The target was tRNA (cytidine(34)-2'-O)-methyltransferase, a tRNA-modifying enzyme from Pseudomonadota. The site examined comprised a short strand with neighbouring loops and helices.

Target sequence: MFDIVLVHPEIPPNTGNVIRLAANTGARLHLVEPLGFTLEDKQLKRAGLDYHDLATMQVHPSWPACRVALQGKPTYAFTSRAHQLYTDIRYGADDAFVFGAEAQGLPEKILGEFPAERRVRLPMRPGNRSLNLSNAVAIVVYEAWRQQGFR

Starting nanobody (VHH) sequence: QVQLVESGGGVVQPGRSLRLSCAASGFIFIISIMGWYRQAPGKQRELVASISSNGIYINYADSVKGRFTISRDNSKNTMYLQMNSLKPEDTAVYYCARREFRRKPGEEPKYYWGQGTQVTVSS

Computed backbone of the complex, before any changes:
Amino acid sequence: MFDIVLVHPEIPPNTGNVIRLAANTGARLHLVEPLGFTLEDKQLKRAGLDYHDLATMQVHPSWPACRVALQGKPTYAFTSRAHQLYTDIRYGADDAFVFGAEAQGLPEKILGEFPAERRVRLPMRPGNRSLNLSNAVAIVVYEAWRQQGFR
Amino acid sequence: QVQLVESGGGVVQPGRSLRLSCAASGFIFIISIMGWYRQAPGKQRELVASISSNGIYINYADSVKGRFTISRDNSKNTMYLQMNSLKPEDTAVYYCARREFRRKPGEEPKYYWGQGTQVTVSS
């Protein structure tokens, strides 16, 4: 089972899409406070979520609390500043994937906890801005899942 | 609307046990951080125990560690407090609480409160 972590997510539709993605792929979802929205927000509900989609989601008061929940799992931070491409990684069946806020990415304090071999990027054409958060999560989860044979 | 309804309070002798329940409705319980607080006469409300949405991260006040156990049943939208080895100093109104998620860095958490249930420990 993969774990997906959103650190300080800001935009309700992005988080709503990731909740559905996690439910559809069998991944566990972690949100790290602060959140830029409430989880009762109408925009989250418009993503077609029900309580079954939320059953494997957890909200953590801090990154240290979330890190304890992920202890013993290989964990990767996704940042445009990494040297390794997401396709260069050999993912395990139970790996965790960490993504930052839409506007600012991962805080430097959190990103600094990841050695270079655990920092990963998605490629983009030169001069482009970062990918939408939910798109980035979907690309990574499906590549890791493809490597597992979609089992 | 958010509703938190406590039950299971009462009058008991020292050394006995009680189990408190909190029935929750009007919000998404399975993702919520929940807790028990208490307020003795003339005292400020204080944390007794808190529990994460999945039940894994639990925090207890020092005064109740080893005697009280917080738990939750997400299928029933219910939180529990098992209180063993009760002492006269445990006498208080016990409140079920839902913590709101912080929306800004450094923001103090806000709470929704139940009406409370009285626990009295006396001989």
């Amino acid at each position: 089972m993969f774990d997906i972590v959103l650190v300080h997510p800001e935009i309700p539709p992005n988080t709503g899409n990731v909740i559905r993605l996690a439910a559809n792929t069998g991944a566990r979802l972690h949100l790290v406070e602060p959140l830029g929205f409430t989880l009762e927000d109408k925009q989250l509900k418009r993503a077609g979520l029900d309580y079954h989609d939320l059953a494997t989601m957890q909200v953590h008061p801090s990154w240290p609390a979330c890190r304890v929940a992920l202890q013993g799992k290989p964990t990767y931070a996704f940042t445009s500043r990494a040297h390794q491409l997401y396709t260069d990684i050999r993912y395990g069946a139970d790996d965790a994937f960490v993504f930052g806020a839409e506007a600012q990415g991962l805080p430097e304090k959190i990103l600094g906890e990841f050695p270079a071999e655990r920092r990963v990027r998605l490629p983009m054409r030169p001069g482009n801005r970062s990918l939408n958060l939910s798109n980035a999560v979907a690309i990574v989860v499906y590549e890791a899942w493809r490597q597992q044979g979609f089992r | 609307q958010v509703q938190l309804v406590e039950s299971g309070g009462g009058v008991v002798q020292p050394g006995r046990s009680l189990r408190l329940s909190c029935a929750a409705s009007g919000f998404i319980f399975i993702i919520s951080i929940m807790g028990w607080y208490r307020q003795a006469p003339g005292k400020q409300r204080e944390l007794v125990a808190s529990i994460s949405s999945n039940g894994i991260y639990i925090n207890y006040a020092d005064s109740v560690k080893g005697r009280f156990t917080i738990s939750r049943d997400n299928s029933k939208n219910t939180m529990y407090l098992q209180m063993n080895s009760l002492k006269p100093e445990d006498t208080a109104v016990y409140y079920c609480a839902r913590r709101e998620f912080r929306r800004k860095p450094g923001e103090e958490p806000k709470y929704y409160w139940g009406q409370g249930t009285q626990v009295t420990v006396s001989s």

Every structure was computed, and every statement about binding came from a predicted interface rather than a measurement. Numbering ran sequentially along each chain, without an antibody scheme. Each mutant was built on the best design so far, termed the reference, and replaced it only if predicted to bind better. The first reference was the starting nanobody, which could not be placed reliably on the target.

## Mutant 1

Versus the reference, Y57L/R102P/K104R was predicted to bind worse. The replacements removed an aromatic ring from CDR2 and put a rigid proline into CDR3. Neither design had a reliable placement, so contacts could not explain the result.

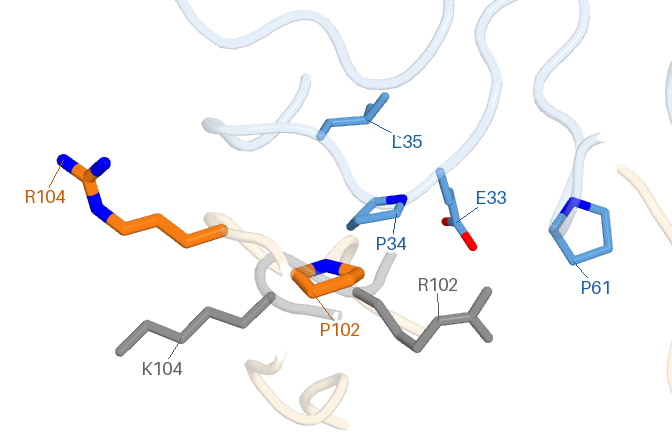
R102P and K104R, with old side chains in gray, new ones in orange, and target Glu33, Pro34, Leu35 and Pro61 in blue. Throughout, dashed lines are the polar contacts of just the one model drawn; the text counts only contacts that most of the models share.

## Mutant 2

S53V/N54T/Y57T seemed to diminish predicted affinity. All three introduced β-branched side chains into CDR2, possibly restricting its conformation, but the binding mode remained undefined.

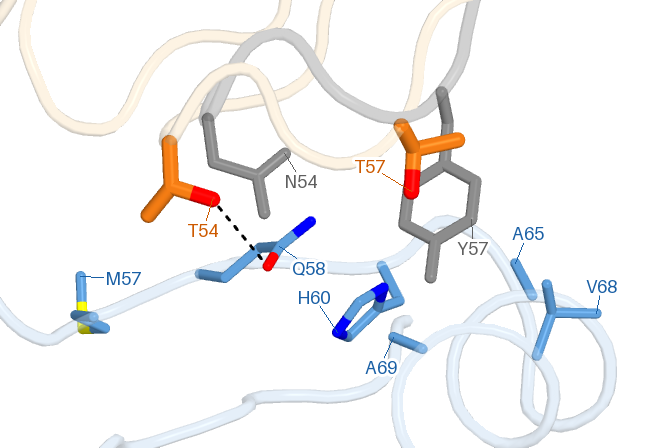
N54T and Y57T with target Met57, Gln58, His60 and Val68.

## Mutant 3

Binding was modelled for R102L/R103G/P105G, which weakened it. CDR3 lost two positive charges and probably became more flexible. Again, no dependable contacts were available to interpret.

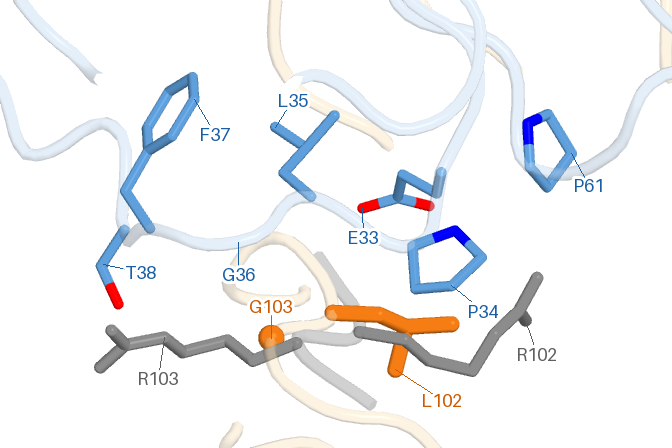
R102L and R103G with target Glu33 through Thr38 and Pro61.

## Mutant 4

Compared with the reference, Y57L/F101I was predicted to bind better, and it became the new reference. A well-defined complex emerged: Ile101 in CDR3 rested against target Glu33, Leu35 and Leu39, while Leu57 in CDR2 grazed target His60, Ala65, Val68 and Ala69. Isoleucine may have fitted this leucine-lined patch better than a bulky ring. Y57L had also appeared in the unsuccessful mutant 1, but neither replacement was tested alone.

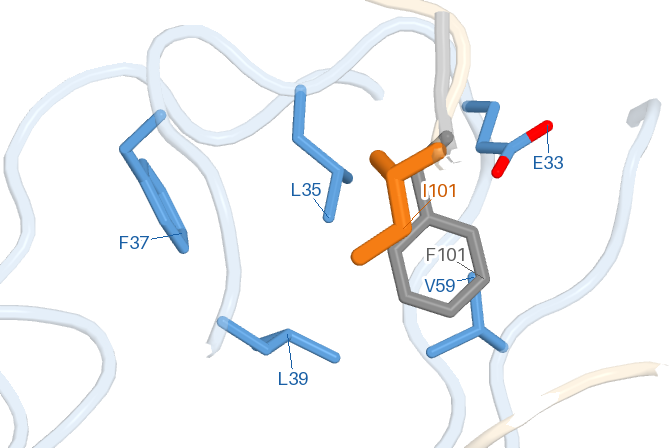
F101I with target Glu33, Leu35, Phe37, Leu39 and Val59.

## Mutant 5

I31Y/I101M/R102K appeared to reduce computed affinity sharply, and the placement became uncertain. In the reference, Ile31 in CDR1 lay against target Leu39 and Met57. Binder Arg102 hydrogen-bonded through its backbone to target Glu33 and Leu35, and through its side chain to the backbone of target Pro61. Lysine may not have reproduced that last bond, although replacing either isoleucine could also have disturbed the fit.

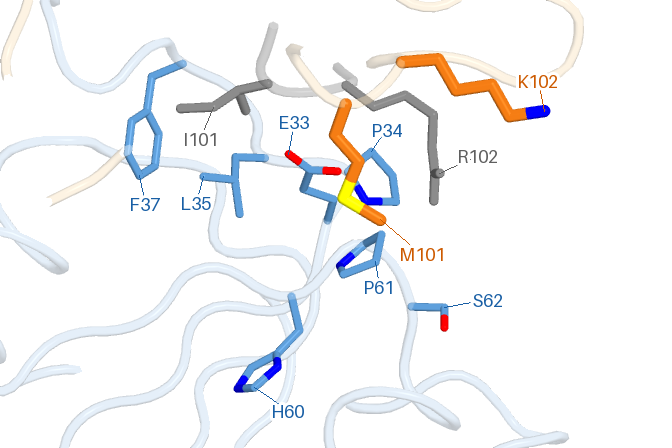
I101M and R102K, laid onto the reference pose, with target Glu33, Leu35 and Pro61.

## Mutant 6

Binding was computed for I30T/L57D/I101Q, which impaired it severely. Ile30 in CDR1 had contacted target Tyr51 and Leu54, and binder Leu57 and Ile101 had also faced largely nonpolar surfaces. With all three made polar, no reliable complex remained, consistent with a loss of hydrophobic packing.

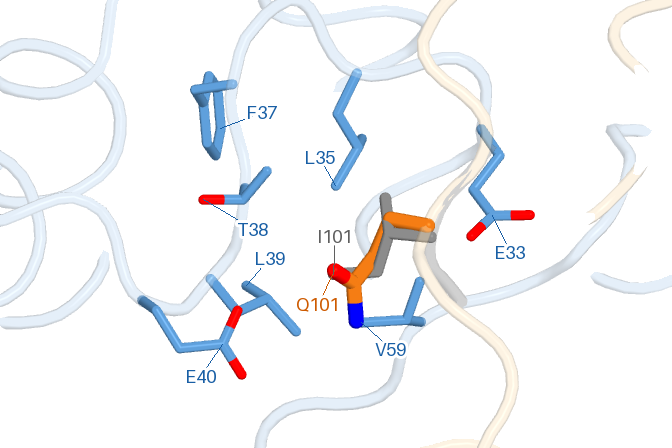
I101Q with target Glu33, Leu35, Leu39 and Val59.

## Mutant 7

Against the reference, L57Y/I58K/R103A was expected to bind far worse, and its position on the target was unresolved. Alanine removed most of the CDR3 side chain that had covered target Phe37 and Thr38, while tyrosine restored bulk near the target helix bearing Val68. Either may have mattered more than the change at binder Ile58, which had no persistent contact.

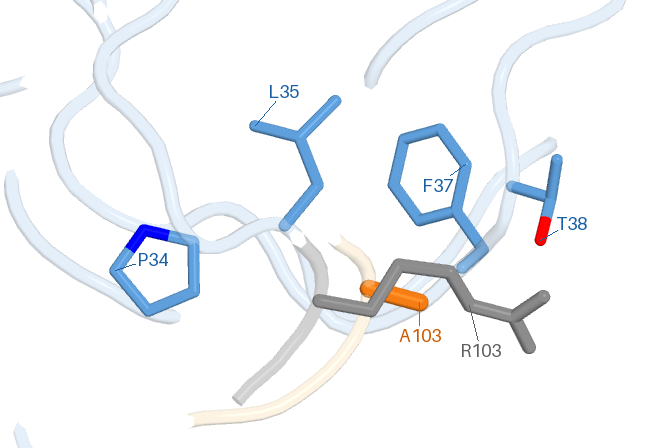
R103A with target Pro34, Leu35, Phe37 and Thr38.

## Mutant 8

I101M/K104R seemed to lower predicted affinity greatly, leaving no defined binding mode despite the conservative chemistry. Binder Lys104 had only brushed target Pro34, whereas Ile101 had been seated against target Leu35 and Leu39. Exchanging a branched side chain for flexible methionine was thus the likelier cause, although it was not isolated.

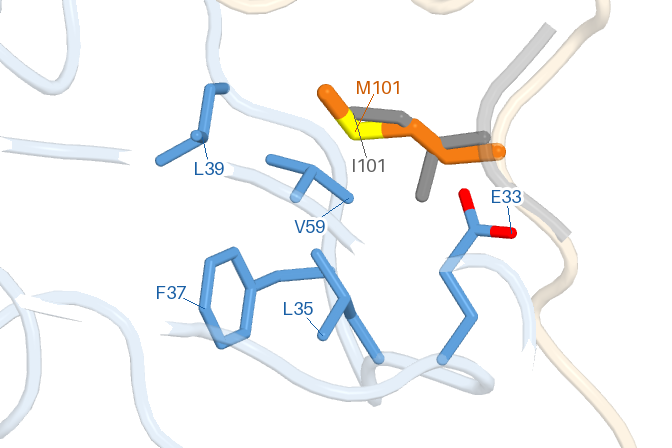
I101M with target Glu33, Leu35, Phe37 and Leu39.

## Mutant 9

Binding was predicted for I101P/R103G/P105I, which hurt it. The original CDR3 residues had lain along the target loop from Glu33 to Leu39, with binder Pro105 against target Pro34. Relocating a proline and adding a glycine plausibly reshaped CDR3, and the mutant could not be placed with confidence.

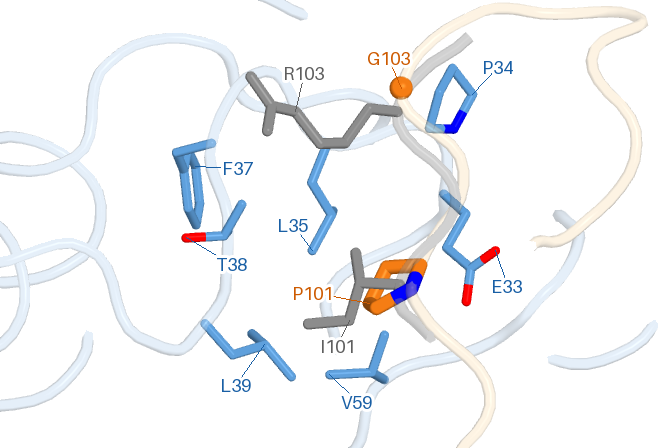
I101P and R103G with target Glu33, Leu35, Phe37, Thr38 and Leu39.

## Mutant 10

Relative to the reference, G26S/R103L was predicted to bind better, and both replacements were carried forward. In CDR1, Ser26 hydrogen-bonded to target Asp41, where glycine had made no lasting contact. Binder Leu103 retained arginine's packing against target Phe37 and Thr38, suggesting that a nonpolar chain sufficed there. Elsewhere, binder Phe27 gained contact with target Tyr51 and binder Ile33 with target Pro61, while binder Ile28 left target Leu54.

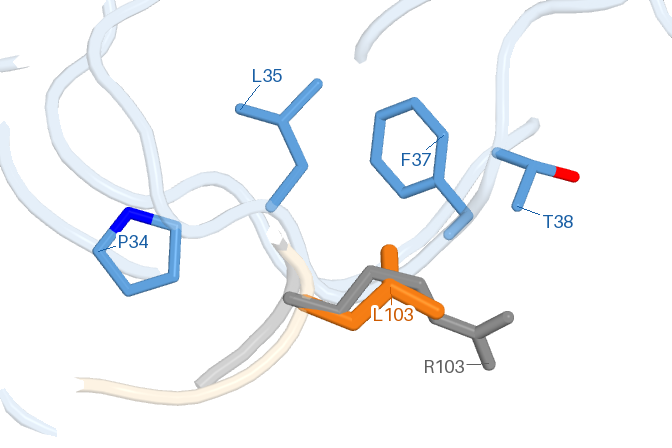
R103L with target Pro34, Leu35, Phe37 and Thr38.

## Mutant 11

I56S/R102P appeared to diminish modelled affinity markedly, and the complex lost its definition. Ile56 in CDR2 had lacked a steady partner, which pointed to binder Arg102 and its hydrogen bonds with target Glu33, Leu35 and Pro61. Proline has neither a backbone NH nor a side-chain donor and probably could not sustain that network.

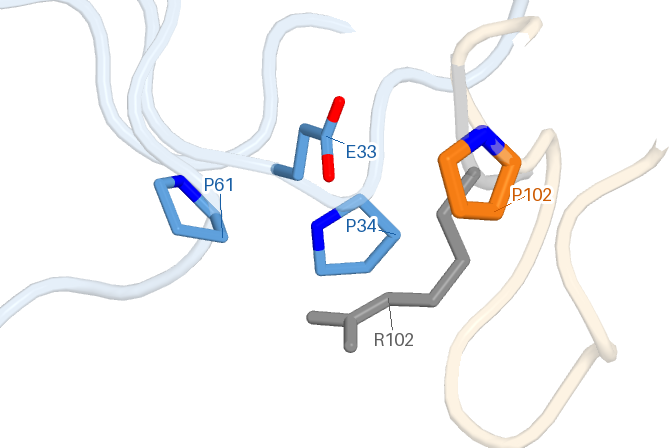
R102P with target Glu33, Pro34 and Pro61.

## Mutant 12

Binding was modelled for I33Y/E100K/E108P, which improved it and became the reference. Tyr33 in CDR1 kept isoleucine's contact with target Pro61 and added packing and a hydrogen bond to target His60, as suits a ring bearing a hydroxyl. In CDR3, position 100 still only skimmed target Glu33, and position 108 remained without a stable contact. Binder Phe27, Arg99 and Tyr112 gained contacts with target Leu44, Pro61 and Glu40, respectively. The individual contributions were not separated.

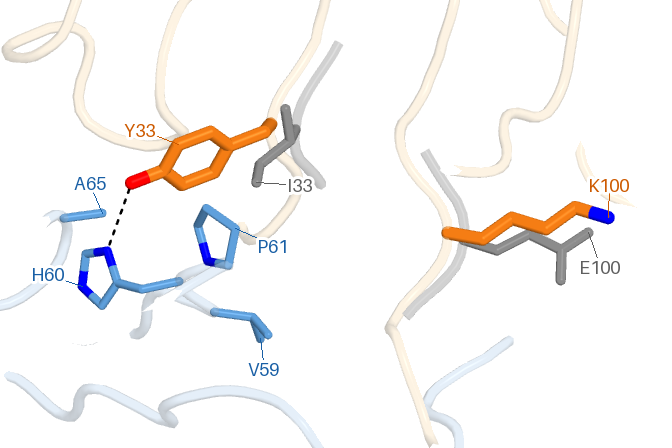
I33Y and E100K with target Val59, His60, Pro61 and Ala65.

## Mutant 13

Versus the reference, I30M/I31W was predicted to bind far worse. Binder Met30 retained target Tyr51 but lost Leu54. Binder Trp31 still met target Met57 and Val59, but exchanged Leu54 for Leu39 and lost the backbone hydrogen bond to Val59. Neighbouring binder Phe27 and Ile28 also shed contacts, suggesting that the added bulk displaced CDR1. New CDR2 contacts did not compensate.

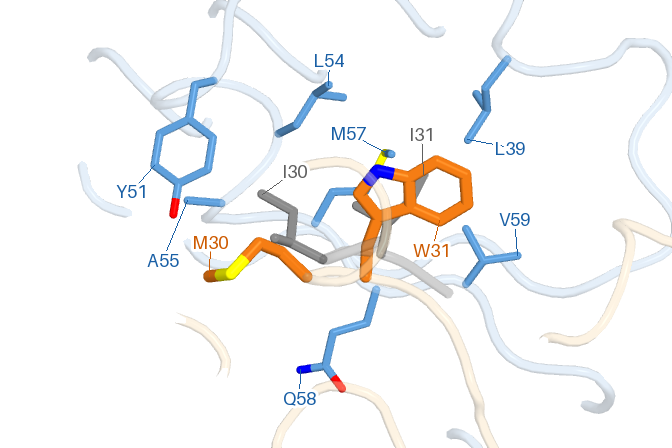
I31W and I30M with target Leu39, Tyr51, Leu54, Met57 and Val59.

## Mutant 14

Y33F/R98K/I101V seemed to cut computed affinity steeply. Lacking the hydroxyl, binder Phe33 disengaged from target His60 and Pro61, and Lys98 in CDR3 did not keep arginine's salt bridge to target Glu40. Binder Val101 retained isoleucine's partners, so the two polar losses offered the readier explanation, although other CDR1 contacts also shifted.

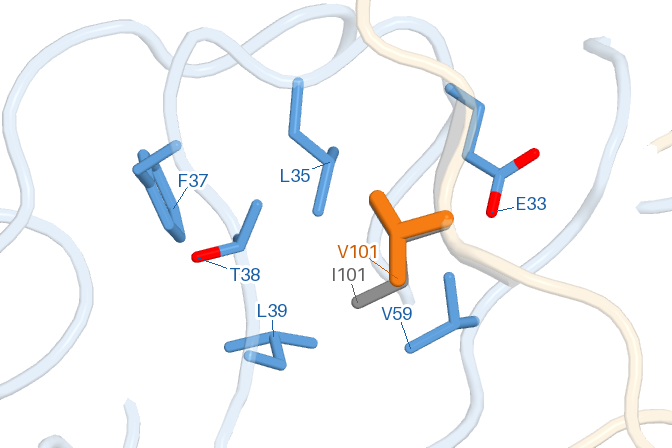
I101V with target Glu33, Leu35, Leu39 and Val59.

## Mutant 15

Binding was computed for N54L/K100R, which neither helped nor hurt it appreciably, so the reference was retained. Leu54 in CDR2 leaned on target Gln58 as asparagine had, and binder Arg100, like lysine, scarcely reached target Glu33. Both positions appeared to tolerate these exchanges.

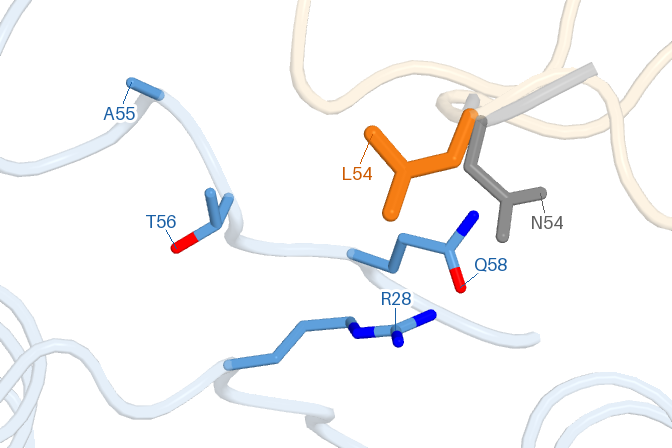
N54L with target Arg28, Ala55, Thr56 and Gln58.

## Mutant 16

Compared with the reference, K100N/Y112R was expected to bind worse. Binder position 100 stayed marginal, but Arg112 in CDR3 lost tyrosine's hydrogen bond and packing with target Glu40. The salt bridge from binder Arg98 also disappeared, as did CDR1 contacts with target Leu44. Placing a positive charge near a carboxylate thus did not ensure pairing.

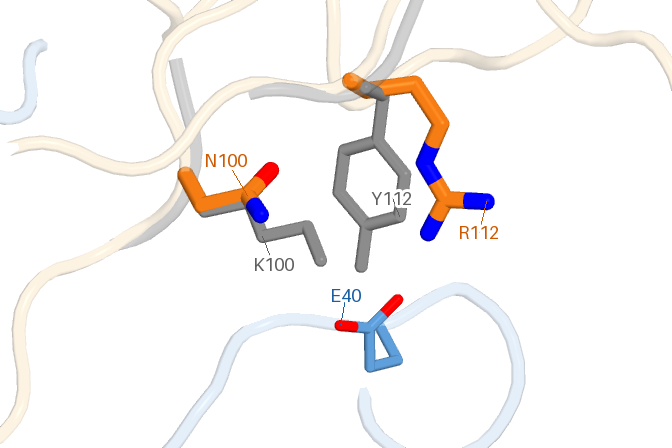
Y112R and K100N with target Glu40.

## Mutant 17

S32T/I56D/I58K appeared to enhance predicted affinity, and all three were retained. None of the new residues, in CDR1 and CDR2, contacted the target consistently; of the old ones, only Ile56 had grazed target Gln71. Elsewhere, the backbones of binder Phe27 and Ile28 gained hydrogen bonds to target Asp41, and binder Leu57 settled against target Val68, while binder Tyr112 released target Glu40. The benefit was presumably indirect, perhaps through loop positioning.

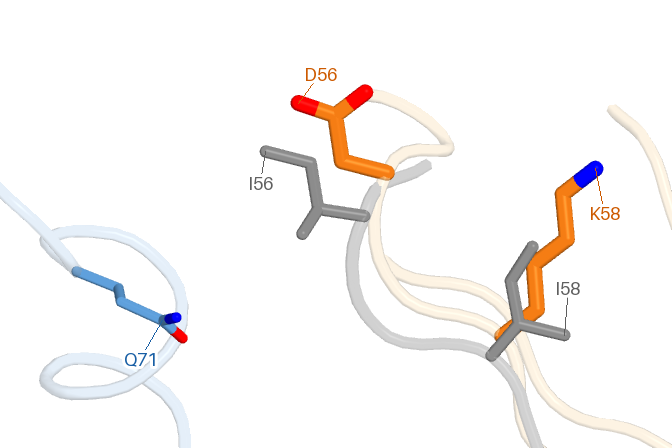
I56D and I58K with target Gln71.

## Mutant 18

Binding was modelled for S26G/Y33E/S53G, which weakened it greatly. The glycines removed hydrogen bonds from binder Ser26 to target Asp41 and from binder Ser53 to target Gln58. Without the aromatic ring, binder Glu33 lost target His60 and hardly reached Pro61. Binder Phe27 also lost contacts, and gains elsewhere, including a bond from binder Asn54 to target Gln58, apparently fell short.

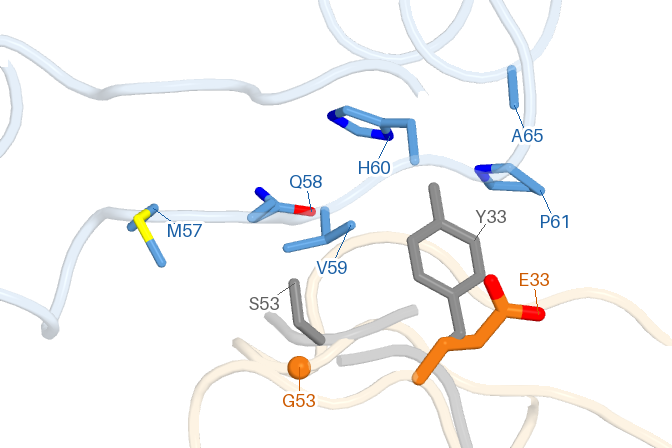
Y33E and S53G with target Gln58, His60 and Pro61.

## Final design and target preferences

Mutant 17 was the best design overall, with a confidently modelled interface and far better predicted binding than the start. It carried G26S, S32T, I33Y, I56D, Y57L, I58K, E100K, F101I, R103L and E108P.

Final sequence: QVQLVESGGGVVQPGRSLRLSCAASSFIFIITYMGWYRQAPGKQRELVASISSNGDLKNYADSVKGRFTISRDNSKNTMYLQMNSLKPEDTAVYYCARRKIRLKPGEPPKYYWGQGTQVTVSS

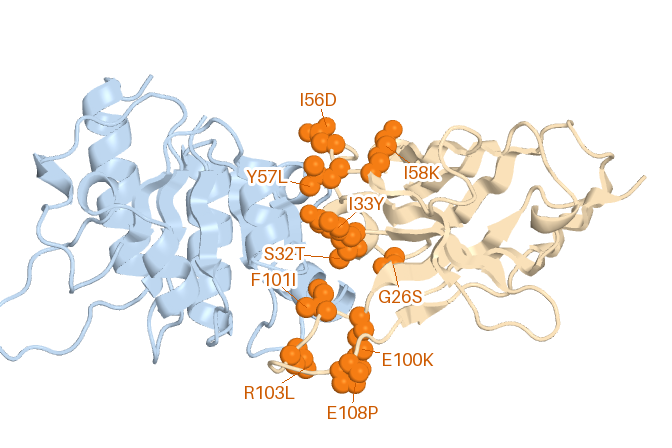
The final complex, with the target in pale blue, the binder in pale orange and side chains differing from the start as orange spheres.

The predictions favored hydrophobic packing by CDR1 and CDR3, although grouped replacements left each positional preference an inference. In CDR1, aromatic Phe27 and isoleucines at 28, 30 and 31 covered target Leu39, Leu44, Tyr51, Leu54, Met57 and Val59. In CDR3, branched Ile101 met target Leu35, Leu39 and Val59, while Leu103 and Pro105 lay against target Phe37 and Pro34, respectively.

Around this core, the predictions favored specific polar partners: serines at binder positions 26 and 53 for target Asp41 and Gln58, tyrosine at 33 for target His60, and arginines at 98 and 99 for target Glu40 and Glu33. Backbone pairing joined binder Ile31 to target Val59 and binder Arg102 to target Leu35, with the arginine side chain also bonding to target Pro61.

They disfavored designs with bulkier residues at binder positions 30 and 31, polar residues facing the nonpolar patches, or proline or glycine at 101–103. Even conservative exchanges at binder Tyr33, Arg98, Ile101 and Arg102 occurred only in mutants with much weaker predicted binding.